# Fitting a nanobody to the loops of an endonuclease domain-containing protein

A site made mostly of loops, with prolines and aromatic rings beside charged side chains, poses a chemical problem: a binder must cover nonpolar surface while leaving polar groups either paired or in water. Here that site belongs to an endonuclease domain-containing protein from Polymorphobacter, and the binder is a nanobody. All structures and effects on binding below are a model's predictions, not measurements.

Target: MRNDPTKPEAVLWSHLRASQTGYKFRRQSVIEPYIVDFFCPLVGLVVELDGATHRAEQDIRRDDDLLQKGFKVLRFGNAEVSADIDRVLDAIFVTARAMPPRFGPLPHPPAPSPEWEGGQ

Starting nanobody: QVQLVESGGGSVQPGGSLRLSCVVSGYGPMYKPQGWFRQVPGKGLEWVSGILSVNIQGYYADSVKGRFTISQDNAKNTVYLQMNSLKPEDTAMYYCAATEINYHQLRWNFYWGKGTQVTVSS

Predicted structure:
Amino acid sequence: MRNDPTKPEAVLWSHLRASQTGYKFRRQSVIEPYIVDFFCPLVGLVVELDGATHRAEQDIRRDDDLLQKGFKVLRFGNAEVSADIDRVLDAIFVTARAMPPRFGPLPHPPAPSPEWEGGQ
Amino acid sequence: QVQLVESGGGSVQPGGSLRLSCVVSGYGPMYKPQGWFRQVPGKGLEWVSGILSVNIQGYYADSVKGRFTISQDNAKNTVYLQMNSLKPEDTAMYYCAATEINYHQLRWNFYWGKGTQVTVSS
Repeated sequence: MRNDPTKPEAVLWSHLRASQTGYKFRRQSVIEPYIVDFFCPLVGLVVELDGATHRAEQDIRRDDDLLQKGFKVLRFGNAEVSADIDRVLDAIFVTARAMPPRFGPLPHPPAPSPEWEGGQ
Repeated sequence: QVQLVESGGGSVQPGGSLRLSCVVSGYGPMYKPQGWFRQVPGKGLEWVSGILSVNIQGYYADSVKGRFTISQDNAKNTVYLQMNSLKPEDTAMYYCAATEINYHQLRWNFYWGKGTQVTVSS
């Protein structure tokens, strides 16, 4: 008993938080009404880990709702993370690099104004 | 206070070129999304191009892809939009935009310039 088991979620987070790519992630981020596993606000990328499942229909509806709000969702199985973390990280950052910058949480571009500061 | 100042607009004939500049002041800039939006009078706002300084990569709306190039000079806190092969449909007020993300509170501060007019006509 010298090593505690490592959850795939904790393993992925340790690599995402240590990344020097500039694509910063938050863990357990609220995107109402959901709490997502990992979220990169710069481009609106959501990363979810599934333990083999379960809730496939709910996941489809959730992913559709997130897509309608302007987010992209990548899903990985826990086994994938455990088997090849480098492949998972490559997929995440290749996807992020392909995504345009997100200028805000709005579903469409805001109306221009001379100076606007919304802290909402 | 963050301020964005656009310049470089003007009138050109179809097929001409213009280079827009946007100088950002009031904070350190390098890791914030920046970009260009445009608005034709009486129409909604249209995203044109964006840049992420984390990898200095430009992104473009389909209507301008291949004709416009966005770039950044971090030493001058300036974002450029090189516009080539201009069409009458590109006539619009062009706005520089930037966003500042507070990752702890998950809040966006969104900033606009005052705009620079681009007119493409015979």

Numbering is sequential along each chain and follows no antibody scheme. Each candidate is compared with its parent, the best design so far.

## L106H

Q: True or false: with L106H, the nanobody is predicted to bind less well than its parent.

A: True, and by a wide margin. In the parent, this CDR3 leucine rests against target R26, F39 and P41; with histidine, no reliable pose emerges. A polar ring is probably a poor replacement against this largely nonpolar patch.

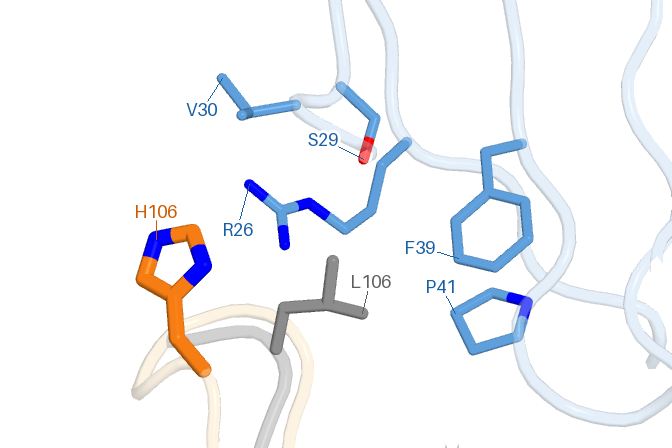
L106H is overlaid on the parent's pose near target R26, F39 and P41, with the old side chain gray, the new one orange and target residues blue. These views use one predicted model apiece and draw its polar contacts as dashes; a bond that most other predictions lack is treated as absent in the text.

## N109S

Q: What happens to predicted affinity when N109S is introduced?

A: It falls sharply. The CDR3 asparagine only grazes target G119, yet the serine candidate cannot be placed with confidence. So slight a contact does not explain the loss.

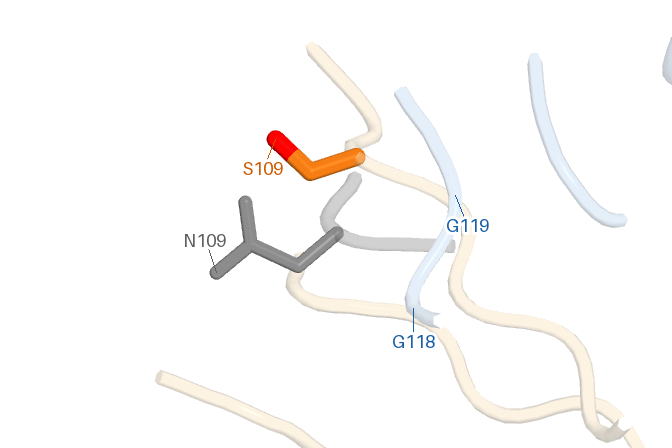
N109S is shown with target G118 and G119.

## P33I

Q: Would you classify P33I as enhancing, reducing or neutral for predicted affinity?

A: Strongly reducing. The CDR1 proline fits against target L42, P101 and F103, whereas isoleucine leaves the binding mode uncertain. Both are nonpolar, which suggests that size or backbone shape matters here.

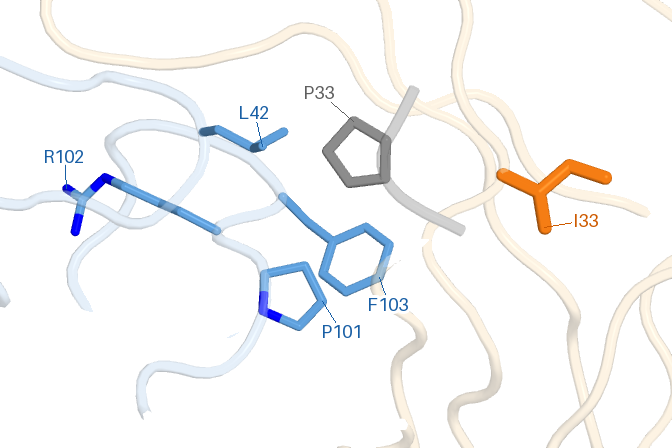
P33I is overlaid on the parent's pose beside target L42, P101 and F103.

## P33L, Y103H and N109D

Q: By your best estimate, do P33L, Y103H and N109D together strengthen, weaken or preserve binding?

A: They weaken it greatly, by the computed estimate, and no dependable pose remains. Besides altering binder positions 33 and 109, this candidate replaces a CDR3 tyrosine that lies against target K24 and P41 and makes a backbone hydrogen bond to target R26. No single mutation can be blamed.

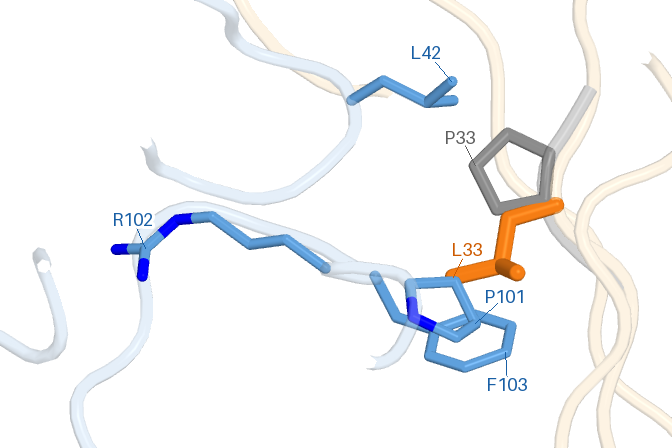
P33L is overlaid on the parent's pose beside target L42, P101 and F103.

## P33A, W108P and F110D

Q: Does combining P33A, W108P and F110D weaken binding?

A: Yes, predicted binding is far weaker. In the parent's CDR3, W108 covers target P41, G104 and P105, while F110 meets target F103, P110 and W116. The candidate has no convincing pose. Trading two aromatic rings for a proline and a charge plausibly removes much packing, though these effects cannot be separated from P33A.

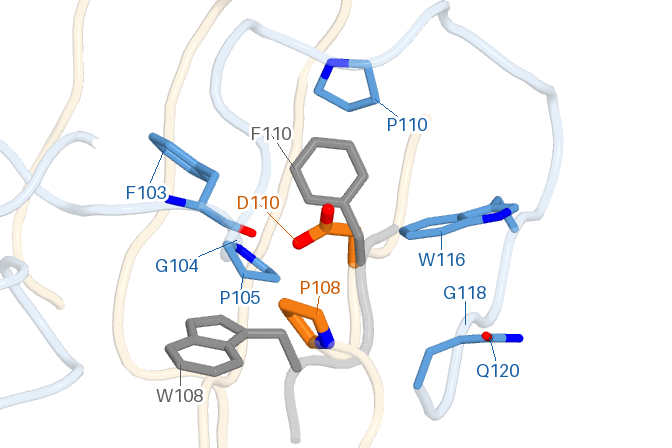
W108P and F110D are overlaid on the parent's pose near target F103, P105, P110 and W116.

## P33A, V54F and Q105S

Q: True or false: with P33A, V54F and Q105S, the nanobody is predicted to bind less well than its parent.

A: False; it is predicted to bind better, and becomes the new parent. In CDR2, F54 keeps valine's contacts with target G22 and Y23 and adds T21 and L42. Binder A33 gives up target L42 but retains P101 and F103. In CDR3, S105 makes no lasting contact where glutamine brushed target R26.

Elsewhere, binder W108 gains target R102 and F103, and binder L106 loses target F39. The broad phenyl ring may cover more nonpolar surface, but the credit belongs to the three mutations together.

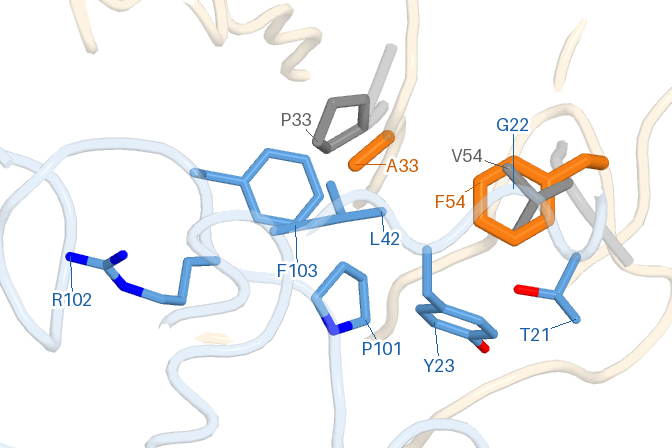
P33A and V54F are shown with target T21, G22, Y23, L42, P101 and F103.

## T99L

Q: What happens to predicted affinity when T99L is introduced?

A: It drops steeply. Either residue at this CDR3 position touches target F103, but with leucine, binder W108 loses that ring and binder W112 loses target P112. The larger side chain may disturb the packing around it.

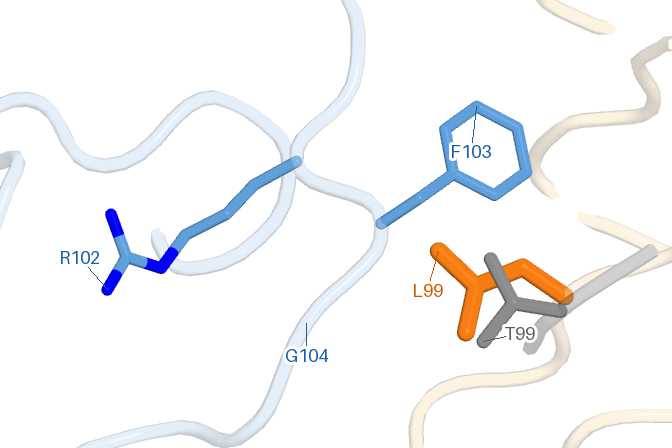
T99L is shown with target R102, F103 and G104.

## L52H

Q: Is L52H best classed as enhancing, reducing or neutral for modelled affinity?

A: Reducing, by a large amount. The CDR2 leucine nestles among target Y23, L42 and P101, and histidine yields no trustworthy pose. Its ring nitrogens would probably lack hydrogen-bond partners in this hydrophobic cluster.

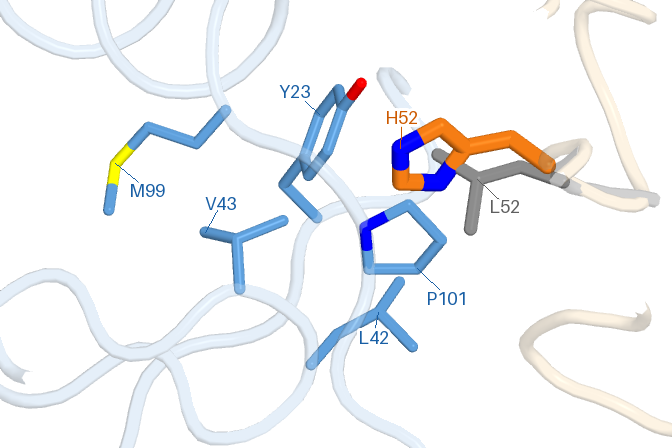
L52H is overlaid on the parent's pose among target Y23, L42 and P101.

## F110T

Q: Would you estimate that F110T strengthens, weakens or preserves binding?

A: It strengthens it, according to the prediction, and is carried forward into the parent. The CDR3 phenylalanine touches target F103, P109, P110 and W116. Threonine keeps only target F103, but also hydrogen-bonds to its backbone. One well-placed polar interaction may be worth more here than broad contact with a possibly mobile tail.

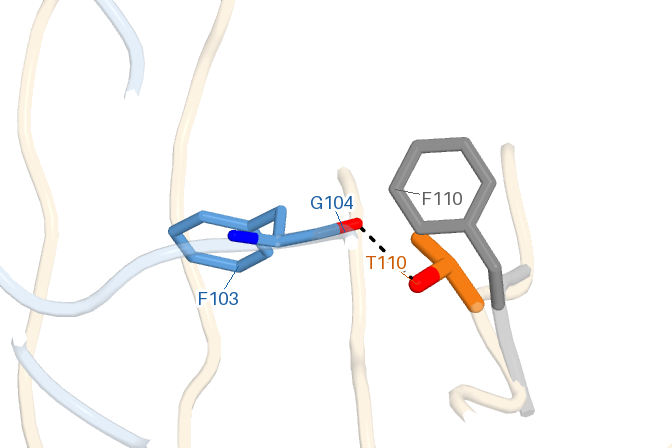
F110T is shown near target F103 and G104, with the earlier binder overlaid on the candidate's pose.

## K32L

Q: Does K32L weaken binding?

A: No, predicted binding looks about the same, and the parent is kept. Lysine and leucine at this CDR1 position both just skim target L42, so the lost charge probably matters little to the interface.

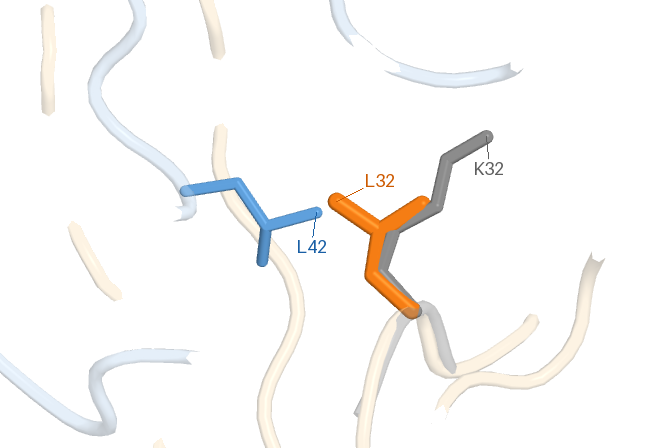
K32L is shown near target L42, with the parent overlaid on the candidate's pose.

## L52R

Q: True or false: with L52R, the nanobody is expected to bind less well than its parent.

A: True, far less well. Leucine's fit against target Y23, L42 and P101 gives way to an unresolved pose. Arginine is long and costly to bury, and together with the histidine result this points to a need for a nonpolar residue.

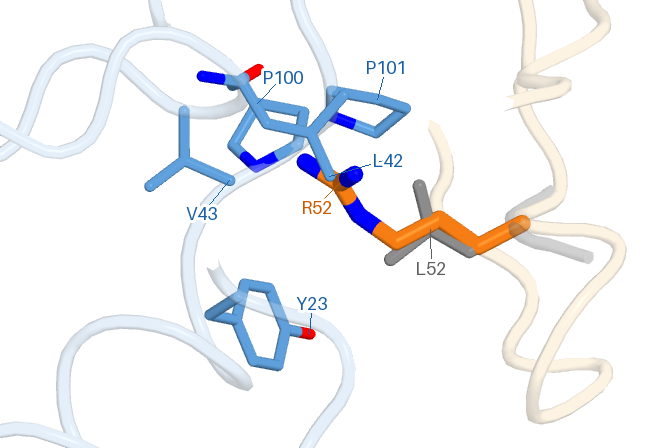
L52R is overlaid on the parent's pose among target Y23, L42 and P101.

## T99L, I101D and Y103E

Q: What happens to computed affinity when T99L, I101D and Y103E enter CDR3 together?

A: It falls. Binder L99 still meets target F103, but D101 loses isoleucine's hold on target P41 and L42. Binder E103 trades tyrosine's packing for a salt bridge with target K24, keeping the backbone hydrogen bond to target R26.

The pose also shifts. Among other changes, binder S105 and T110 gain hydrogen bonds while N55 and H104 lose theirs. The new polar contacts apparently do not repay the losses, though each mutation's share is unknown.

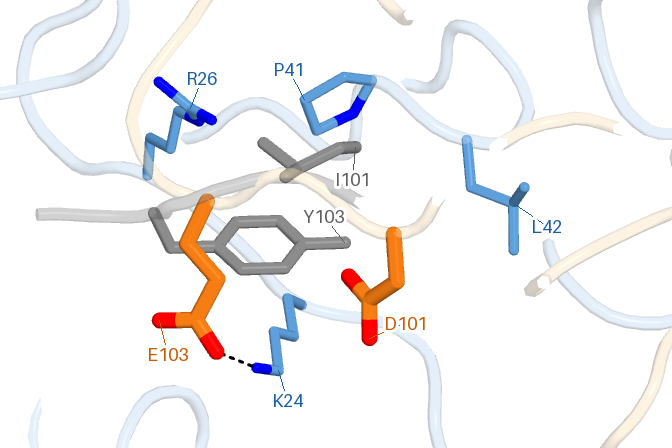
Y103E and I101D are shown with target K24, R26, P41 and L42.

## A33M

Q: Would you class A33M as enhancing, reducing or neutral for predicted affinity?

A: Reducing. Methionine keeps alanine's contacts with target P101 and F103 and adds L42 and R102, so contacts alone do not explain the decline. Crowding is a reasonable inference, consistent with the isoleucine and leucine candidates at this CDR1 position.

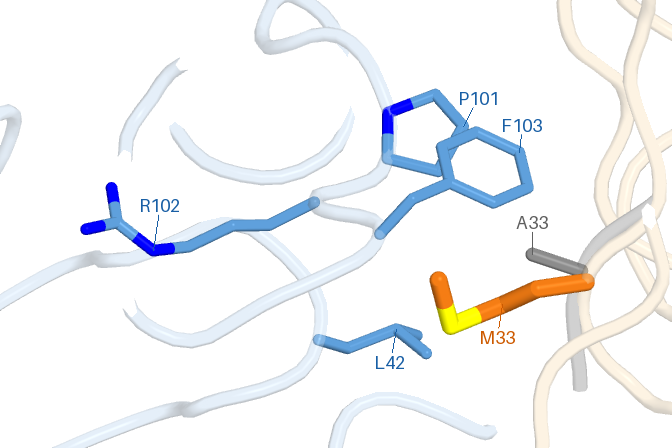
A33M is shown near target L42, P101, R102 and F103, with the parent overlaid on the candidate's pose.

## Y59M

Q: What is your best estimate: does Y59M strengthen, weaken or preserve binding?

A: It weakens it, as modelled. The CDR2 tyrosine hydrogen-bonds to the backbone of target R97 and lies along target M99, P100 and P101. Methionine retains only the prolines, and binder N55 loses its hydrogen bond to target Y23. Tyrosine likely suits this spot by offering both a flat ring and a hydroxyl.

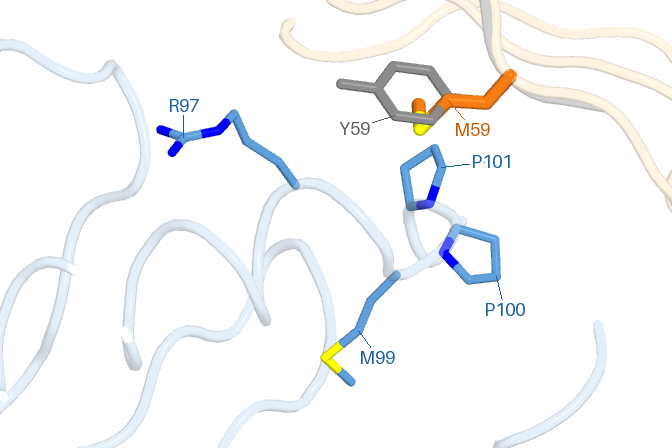
Y59M is shown near target R97, M99, P100 and P101, with the parent overlaid on the candidate's pose.

## G35Y

Q: Does G35Y weaken binding?

A: Yes, the predicted loss is large. This CDR1 glycine makes only glancing contact with target F103, and the tyrosine candidate finds no clear placement. Having no side chain here may be what leaves room for the target's ring.

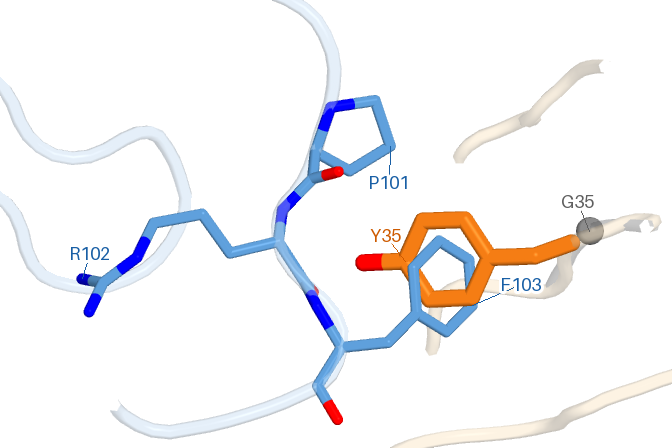
G35Y is overlaid on the parent's pose near target P101, R102 and F103.

## A97F

Q: True or false: with A97F, the nanobody is predicted to bind less well than its parent.

A: True, much less well. The alanine at the base of CDR3 sits against target F103, and phenylalanine leaves no credible pose. The added ring probably claims space that the target's own ring needs.

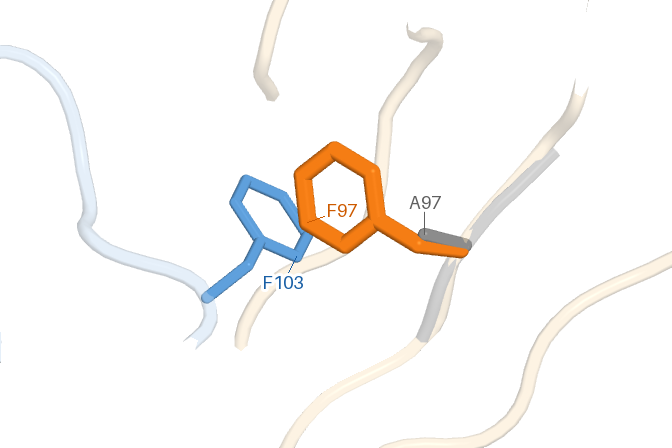
A97F is overlaid on the parent's pose beside target F103.

## The resulting design

The best design carries P33A, V54F, Q105S and F110T. It is predicted to bind far better than the starting nanobody, with moderate confidence in the modelled interface.

Final nanobody: QVQLVESGGGSVQPGGSLRLSCVVSGYGPMYKAQGWFRQVPGKGLEWVSGILSFNIQGYYADSVKGRFTISQDNAKNTVYLQMNSLKPEDTAMYYCAATEINYHSLRWNTYWGKGTQVTVSS

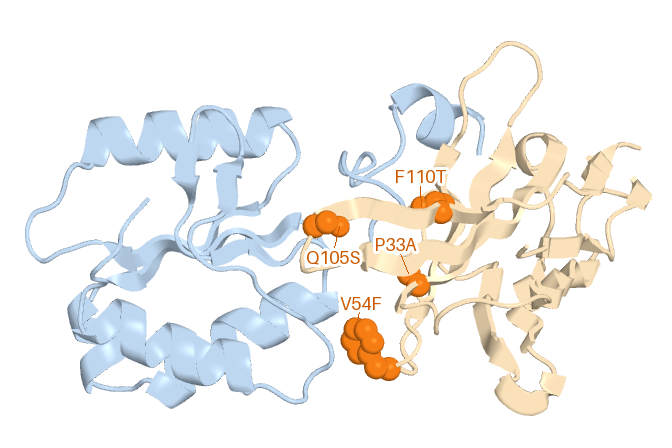
The whole complex is shown with the target pale blue, the binder pale orange and the mutated side chains as orange spheres.

## What this target wants from a binder

The predictions favor an uncrowded pocket around target F103. Small binder residues A33, G35, A97, T99 and T110 line it, alongside aromatic F37 and W108, and T110 adds a hydrogen bond to the target's backbone.

They also favor nonpolar cover for target Y23, P41 and L42, supplied by binder L52, F54, I101 and L106, although positions 54 and 101 are varied only in combinations. Tyrosine suits binder position 59, where it joins proline packing to a hydrogen bond. Binder N55 hydrogen-bonds to target Y23, and the backbones of binder Y103 and H104 to target R26.

The predictions argue against bulk at binder positions 33, 35, 97 and 99, histidine or arginine at 52, histidine at 106 and, for unclear reasons, serine at 109. An extra contact or salt bridge is not enough to expect tighter binding if the surrounding fit suffers.